The starting design is a helical minibinder of 68 residues that sits with its first and third helices against its target, a bacterial methylated-DNA-[protein]-cysteine S-methyltransferase DNA binding domain-containing protein. All structures and binding effects described here are computed, and none has been measured.

Target sequence: MSLRRARDRRPPTDYAAFRNAVYAVVARIPPGRVATYGDIARLAGRPRGARLVGRLMADATAPGLPCHRVVAAGGALGGYGSGPAFKTAQLAAEGVIVRRGRLAEFRTRRWVG

Starting design: MSLKKKLEELMERYVENPKNLSEYLREFEELEREVKAEAEKTGKEEYKMLLRKVQVFIRLLRERRRKQ

Modelled complex:
């Protein structure tokens, strides 16, 4: 765990509620569609929570949660857990084309909720 | 070759030529068995995480095949 976790503790109740909302939103992203970290934060009720969404996606272990469908602004893959090769392959399995770490069809693939 | 590299190479082959889903699924399912055995044998988090990745990918490929 990084050294800064001890400094960044959040109240347990607010954190768990937001985490559950984030997971619920992410679970609804259809195959072949994507959302940005900011999109997820907004839909989960905290529009300025994009960085926390990123941490939640990096830490998620739930089977079947489609974390690979959450991308950075403009369709950049960004880093979560496994690195870009795995995310590229998961997206390819859903027909989503990635070029040089960025979705080729981001605007048409973007899911808005 | 490490199990992580085996997964990476198999995924690269799929991305480059995503045909013959059934054959890819057999290869990924074989890899799943190898990774599962290593995760159970060693208990290491590295292999548990790798197993989850292989299983997620298998699920995605099965869904793609079903829609074809």
């Amino acid at each position: 765990m990084s050294l800064r976790r001890a400094r960044d503790r959040r109240p347990p109740t607010d954190y768990a509620a937001f985490r559950n909302a984030v997971y619920a939103v992410v679970a609804r992203i259809p195959p072949g569609r994507v959302a940005t970290y900011g999109d997820i934060a907004r839909l989960a009720g905290r529009p300025r929570g994009a960085r926390l969404v990123g941490r939640l996606m990096a830490d998620a272990t739930a089977p079947g949660l489609p974390c690979h469908r959450v991308v950075a602004a403009g369709g950049a893959l960004g880093g979560y857990g496994s690195g870009p090769a795995f995310k590229t392959a998961q997206l390819a399995a859903e027909g989503v084309i990635v070029r040089r770490g960025r979705l080729a069809e981001f605007r048409t693939r973007r899911w808005v909720g | 070759m490490s199990l992580k590299k085996k997964l990476e190479e198999l995924m690269e082959r799929y991305v480059e030529n995503p045909k013959n889903l059934s054959e890819y699924l057999r290869e990924f399912e074989e890899l799943e068995r190898e990774v599962k055995a290593e995760a159970e044998k060693t208990g290491k988090e590295e292999y548990k995480m790798l197993l989850r990745k292989v299983q997620v990918f298998i699920r995605l490929l099965r869904e793609r095949r079903r829609k074809q």

The binder mainly covers one helical stretch of the target, where the small side chains of Ala89, Ala92 and Ala93 lie near the larger Phe86, Gln90 and Glu94. From binder helix 1, Met11 rests on target Phe86 and Ala89, Tyr14 covers Ala92 and Ala93, and Val15 meets Ala89. From binder helix 3, Lys53 lies against target Phe86, Phe57 spans Ala89, Gln90 and Ala93, and Leu60 reaches His68, Gln90 and Glu94. Binder Arg64 adds a hydrogen bond to the backbone of target Ala93. Each step is made on the baseline, meaning the best design so far, and is compared with it.

Step 1 is R64K, and the variant is predicted to bind the target about as well as the baseline. Near the end of binder helix 3, Arg64 both leans on target Ala93 and hydrogen bonds to its backbone, whereas lysine only grazes that residue. Lysine keeps the positive charge and a long, flexible chain, and the hydrogen bond appears dispensable in this setting. The starting design remains the baseline.

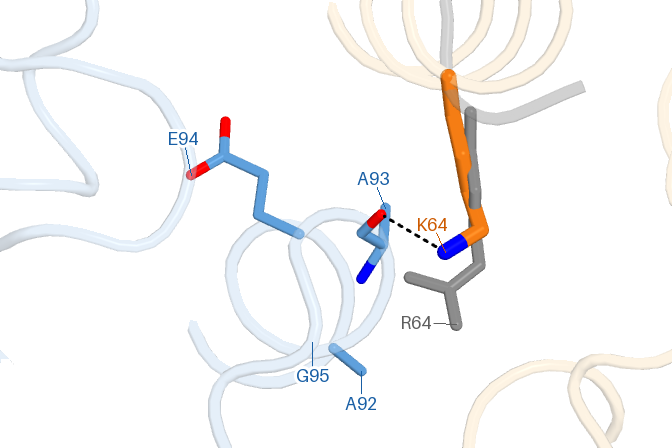
The R64K edit beside target Ala92, Ala93, Glu94 and Gly95, with the old side chain in gray, the new one in orange and the target's residues in blue. These views use one predicted model apiece and draw its polar contacts as dashes; the text follows the consensus of the predictions, so the two can differ.

Step 2 pairs R52L with K53S, and the computed reading is a large loss in affinity. In baseline helix 3, Arg52 only brushes target Thr61, while Lys53 lies against target Phe86. The variant cannot be placed reliably on the target. Serine lacks the long hydrocarbon stem that lysine can lay on an aromatic ring, which is a plausible cause, although the edits are not tested apart. Neither is kept.

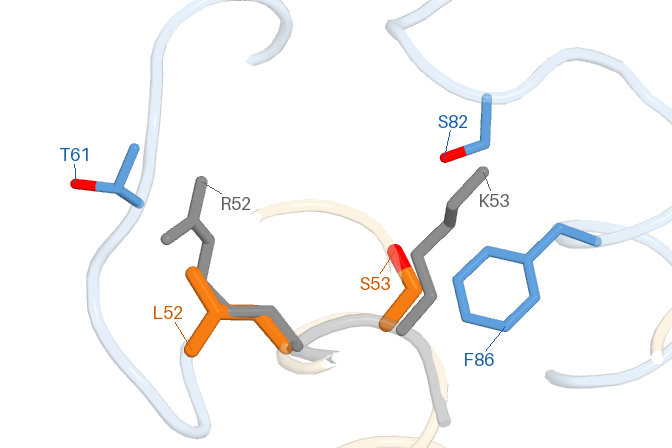
R52L and K53S, with the variant laid onto the baseline's pose, near target Thr61, Ser82 and Phe86.

If F57Q and R64N are made, as in step 3, binding is expected to be much poorer. Binder Phe57 normally covers target Ala89, Gln90 and Ala93 in the middle of the interface, and Arg64 reaches the target backbone. No dependable bound arrangement emerges for the variant. Glutamine probably makes a poor partner for the alanine methyl groups, and asparagine may be too short to stand in for arginine. The baseline is unchanged.

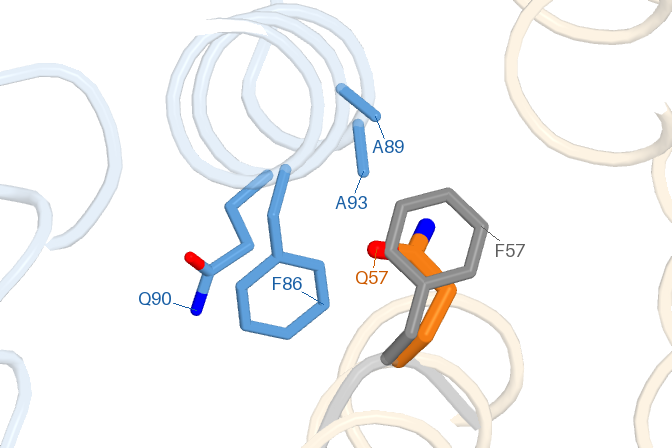
F57Q, with the variant overlaid on the baseline's pose, alongside target Phe86, Ala89, Gln90 and Ala93.

In step 4, K53L with F57M is predicted to reduce affinity relative to the baseline. These edits replace the binder lysine on target Phe86 and the binder ring over target Ala89, Gln90 and Ala93. Both new side chains are hydrophobic, yet the variant's position on the target is uncertain. Hydrophobic character alone seems insufficient here, and there are no trustworthy new contacts to show which edit is responsible. The pair is set aside.

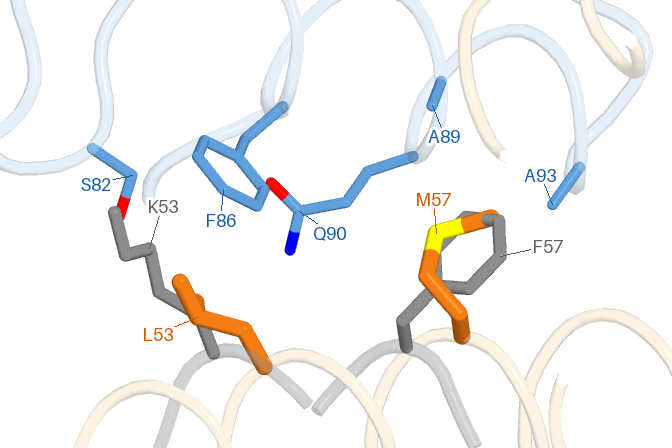
K53L and F57M shown with target Ser82, Phe86, Ala89, Gln90 and Ala93.

The L61I variant of step 5 is modelled as binding the target less well. Leu61, on binder helix 3, makes only glancing contact with target Ala93, and with isoleucine the binder has no convincing placement. So light a contact does not explain the loss. Isoleucine branches next to the backbone and may disturb the helix or the binder's own packing. Leu61 stays.

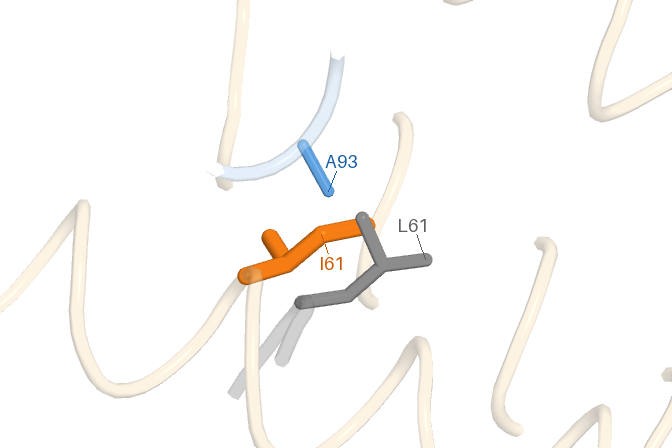
The L61I edit next to target Ala93.

For Y14F in step 6, the prediction is a large gain in affinity. On binder helix 1, Phe14 covers target Ala92 and Ala93 just as tyrosine does, and binder Arg64 gains a hydrogen bond to the backbone of target Ala92. The edit removes only a hydroxyl group. A likely explanation is that a wholly nonpolar ring suits this patch, since alanine side chains offer a hydroxyl nothing to replace the water it loses on burial. Y14F is carried forward into the new baseline.

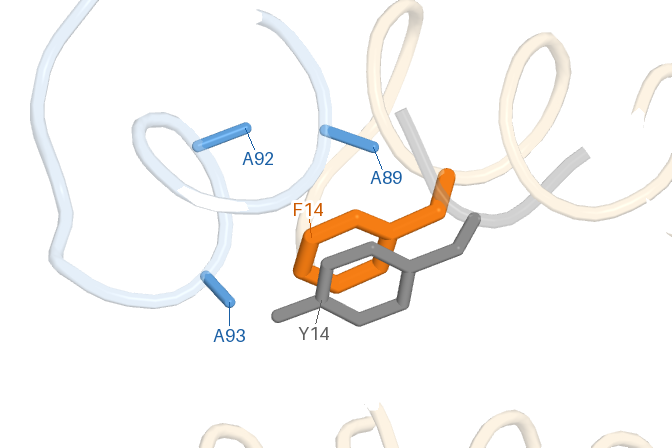
The Y14F edit with target Ala89, Ala92 and Ala93.

If V15I and R64K are made together in step 7, binding is predicted to be far poorer. Binder Val15 touches target Thr88 and Ala89 in this baseline, and isoleucine meets the same residues. Binder Lys64 rests on target Ala93 without arginine's hydrogen bond to Ala92. The extra carbon at position 15 may crowd a close fit, or the arginine may matter more now than it does in step 1. Both edits are dropped.

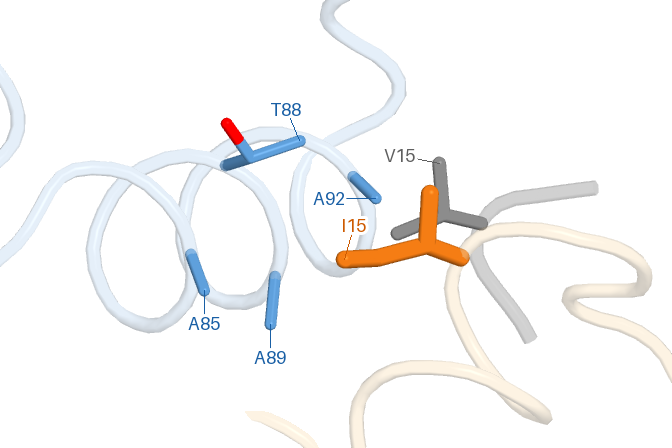
The V15I edit among target Ala85, Thr88, Ala89 and Ala92.

Step 8, L60M with K67I, is predicted to leave affinity about where the baseline has it. Binder Leu60 contacts target His68 and Gln90, and methionine keeps these while extending to target Ala93 and Glu94. At the binder's tail end, Lys67 skims target Pro31, and isoleucine finds no lasting partner. Position 60 appears to accept another sizeable hydrophobic residue, though the wider reach brings no evident benefit. The baseline stands.

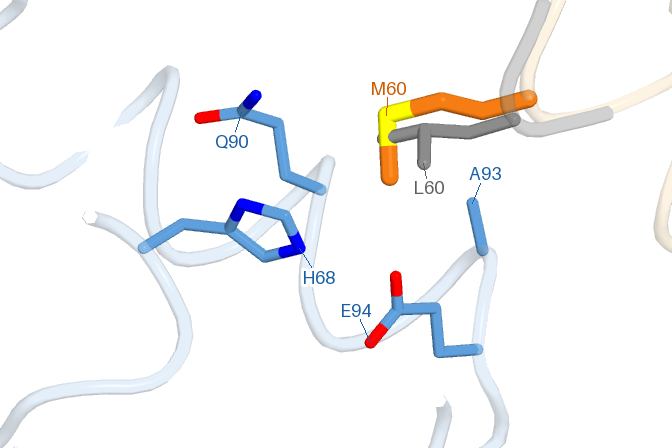
The L60M edit with target His68, Gln90, Ala93 and Glu94.

The step 9 variant, carrying M11F and L60S, is expected to bind the target far more weakly. Binder Phe11 keeps methionine's contacts with target Phe86 and Ala89. Binder Ser60, however, loses leucine's hold on target His68 and Gln90 and scarcely reaches Ala93 and Glu94. A small polar side chain probably leaves that area uncovered, though the rigid ring at position 11 may also carry a cost. Neither edit goes forward.

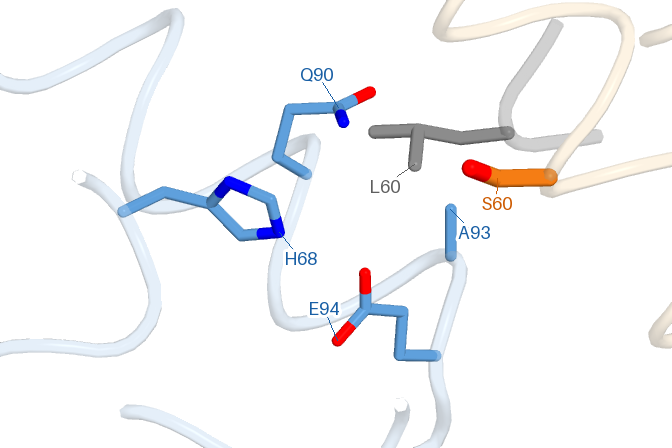
The L60S edit with target His68, Gln90, Ala93 and Glu94.

Step 10 combines V56T and R64K, which reads as a predicted loss in affinity. On binder helix 3, Thr56 still meets target Phe86, but it replaces one of valine's methyl groups with a hydroxyl. Binder Lys64 again rests on target Ala93 without the hydrogen bond to Ala92, and binder Phe57 and Leu61 both lose contact with target Ala93. This suggests a looser seating of helix 3, to which either edit could contribute. The pair is not kept.

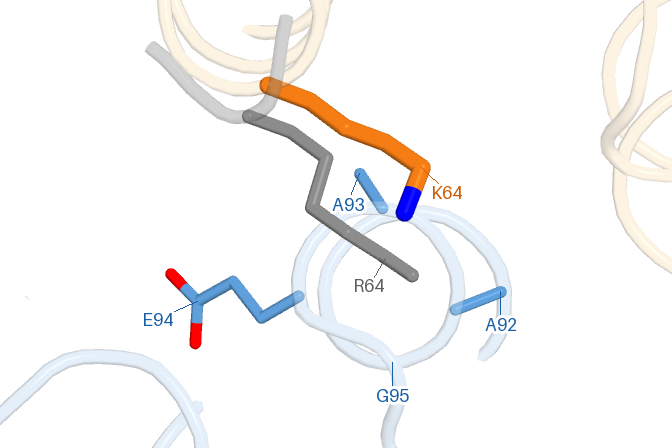
The R64K edit near target Ala92, Ala93, Glu94 and Gly95.

With L7F and M11L made in step 11, binding is expected to be better. Leu7, on binder helix 1, has no consistent contact with the target, whereas Phe7 reaches target Phe86. Binder Leu11 retains methionine's contacts with target Phe86 and Ala89. Binder Phe57 now touches target Phe86 too, while binder Leu61 leaves target Ala93. Fuller enclosure of the target's aromatic ring plausibly explains the gain, although neither edit is isolated. Both join the baseline.

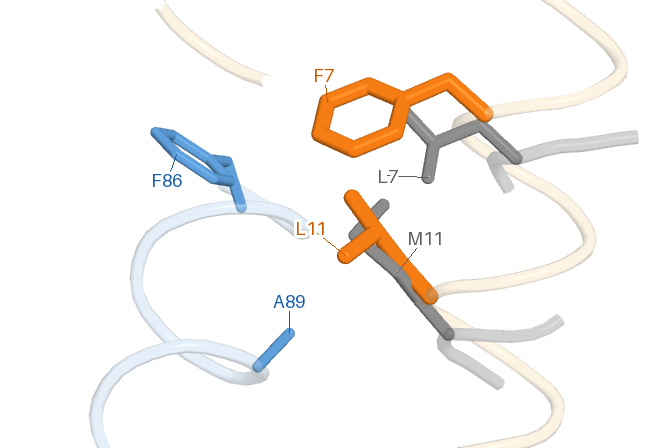
L7F and M11L beside target Phe86 and Ala89.

In step 12, L11W with R59F is predicted to reduce affinity sharply against the baseline. Binder Trp11 keeps leucine's contacts with target Phe86 and Ala89 and adds Ala85, but binder Val56 comes away from target Phe86. On binder helix 3, Arg59 lightly touches target Pro63 and Gly64, and phenylalanine there makes no stable contact. The bulky tryptophan may disrupt the packing around the target ring, and losing the arginine could add to the damage. Both edits are discarded.

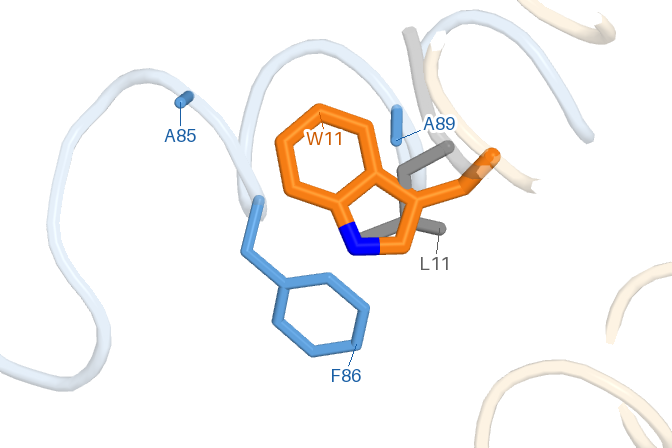
The L11W edit with target Ala85, Phe86 and Ala89.

The F57W variant of step 13 is computed to bind the target much worse. Binder Phe57 fits against target Phe86, Ala89, Gln90 and Ala93, and tryptophan leaves the complex without a well-defined arrangement. Because both residues are aromatic, size and shape are the likely trouble: the fused rings may not fit this central space. The baseline keeps Phe57.

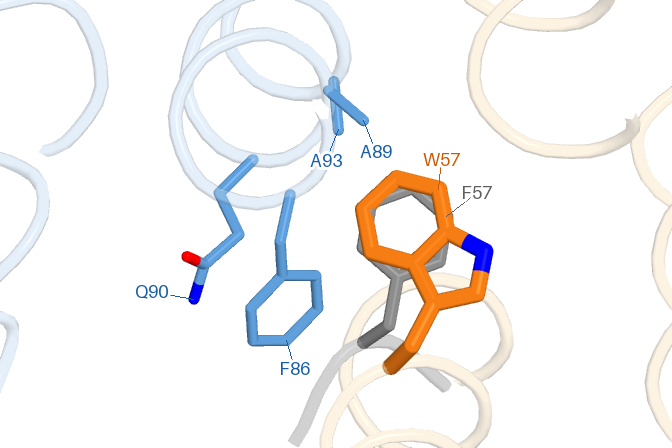
The F57W edit among target Phe86, Ala89, Gln90 and Ala93.

For step 14, L11R with R59E, the modelled result is a loss in affinity. Binder Arg11 touches target Phe86 and Ala89 as leucine does, while binder Glu59 gives up the faint contact with target Pro63 and Gly64. Elsewhere in the binder, Val56 loses target Phe86, while Leu60 gains target Glu94 and Leu61 gains target Ala93. These mixed shifts give no clear explanation, and either the new charge at position 11 or the reversed charge at 59 could be at fault. The baseline does not change.

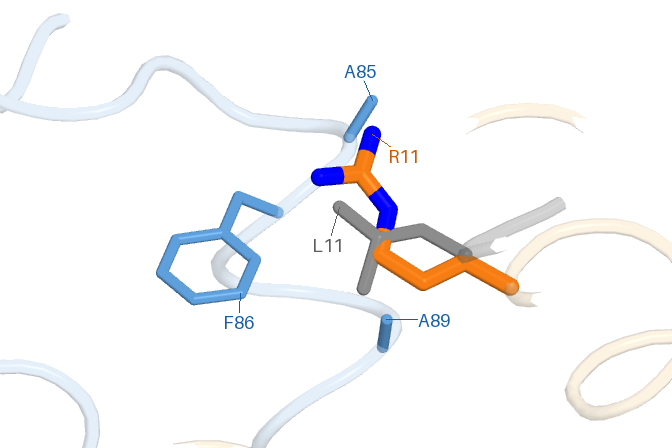
The L11R edit with target Ala85, Phe86 and Ala89.

If L11W is made alone, as in step 15, binding is predicted to be far poorer. Binder Trp11 again adds target Ala85 to leucine's contacts, and binder Val56 again separates from target Phe86. New contacts from binder Leu60 to target Ala93 and Glu94, and from binder Leu61 to target Ala93, do not compensate. Tryptophan is therefore enough for a large predicted loss without R59F, perhaps because its rigid bulk shifts how the helices sit. The edit is rejected.

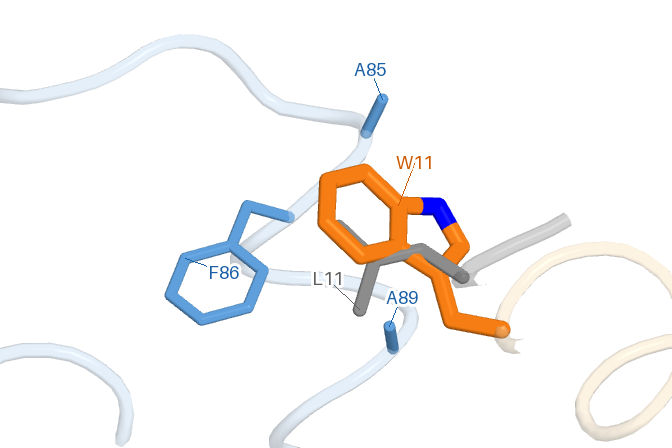
The L11W edit beside target Ala85, Phe86 and Ala89.

In step 16, L11R with F57M is predicted to enhance affinity over the baseline. Binder Arg11 lies along target Ala85 and Ala89, leaving leucine's contact with Phe86. Binder Met57 keeps the ring's contacts with target Phe86, Ala89 and Gln90 but releases Ala93, which binder Leu60 and Leu61 now cover. Binder Val56 also gains target Gln90. The two flexible side chains may let helix 3 settle more closely. Each edit also appears in a losing pair, in steps 4 and 14, so the benefit seems to depend on context and cannot be assigned to either alone. Both are carried forward.

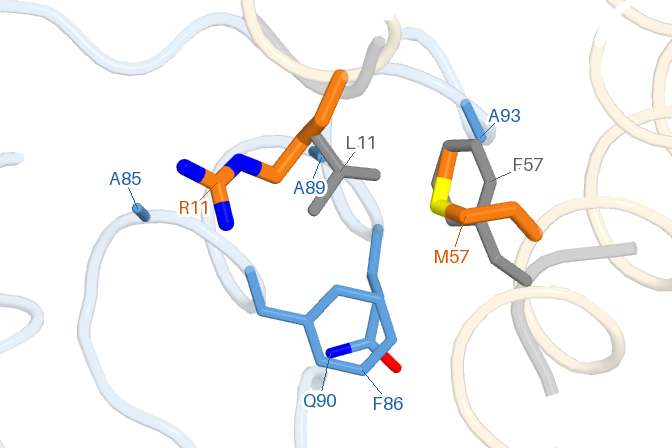
L11R and F57M with target Ala85, Phe86, Ala89, Gln90 and Ala93.

The best design overall is the step 16 variant, which differs from the start by L7F, M11R, Y14F and F57M. Its interface is modelled with confidence, and it is predicted to bind far better than the starting design.

Final design: MSLKKKFEELRERFVENPKNLSEYLREFEELEREVKAEAEKTGKEEYKMLLRKVQVMIRLLRERRRKQ

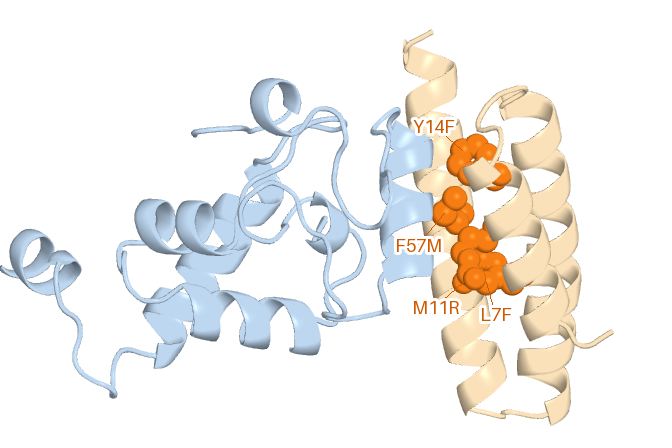
The whole final complex, with the target in pale blue, the binder in pale orange and the side chains that differ from the start as orange spheres.

Against this target, the predictions favor close, largely nonpolar cover of Phe86 and the neighboring alanines. On binder helix 1, the clearest preference is phenylalanine over tyrosine at position 14, facing target Ala92 and Ala93. The favored design also sets binder Phe7 against target Phe86 and binder Val15 against target Thr88 and Ala89. Binder position 11 accepts methionine, leucine or, alongside Met57, arginine, all of which can lay a hydrocarbon chain on target Ala89.

On binder helix 3, the predictions favor keeping Lys53 and Val56 against target Phe86, with phenylalanine at the central position 57, or methionine when paired with Arg11. Binder position 60 suits leucine or methionine over target His68 and Gln90, and position 61 prefers leucine to isoleucine. Arginine is the safer choice at binder position 64, where it can hydrogen bond to the target backbone. The clearest thing to avoid is tryptophan at binder position 11 or 57. Serine at 53 or 60, threonine at 56 and glutamine at 57 also look unfavorable, although that evidence comes only from paired edits.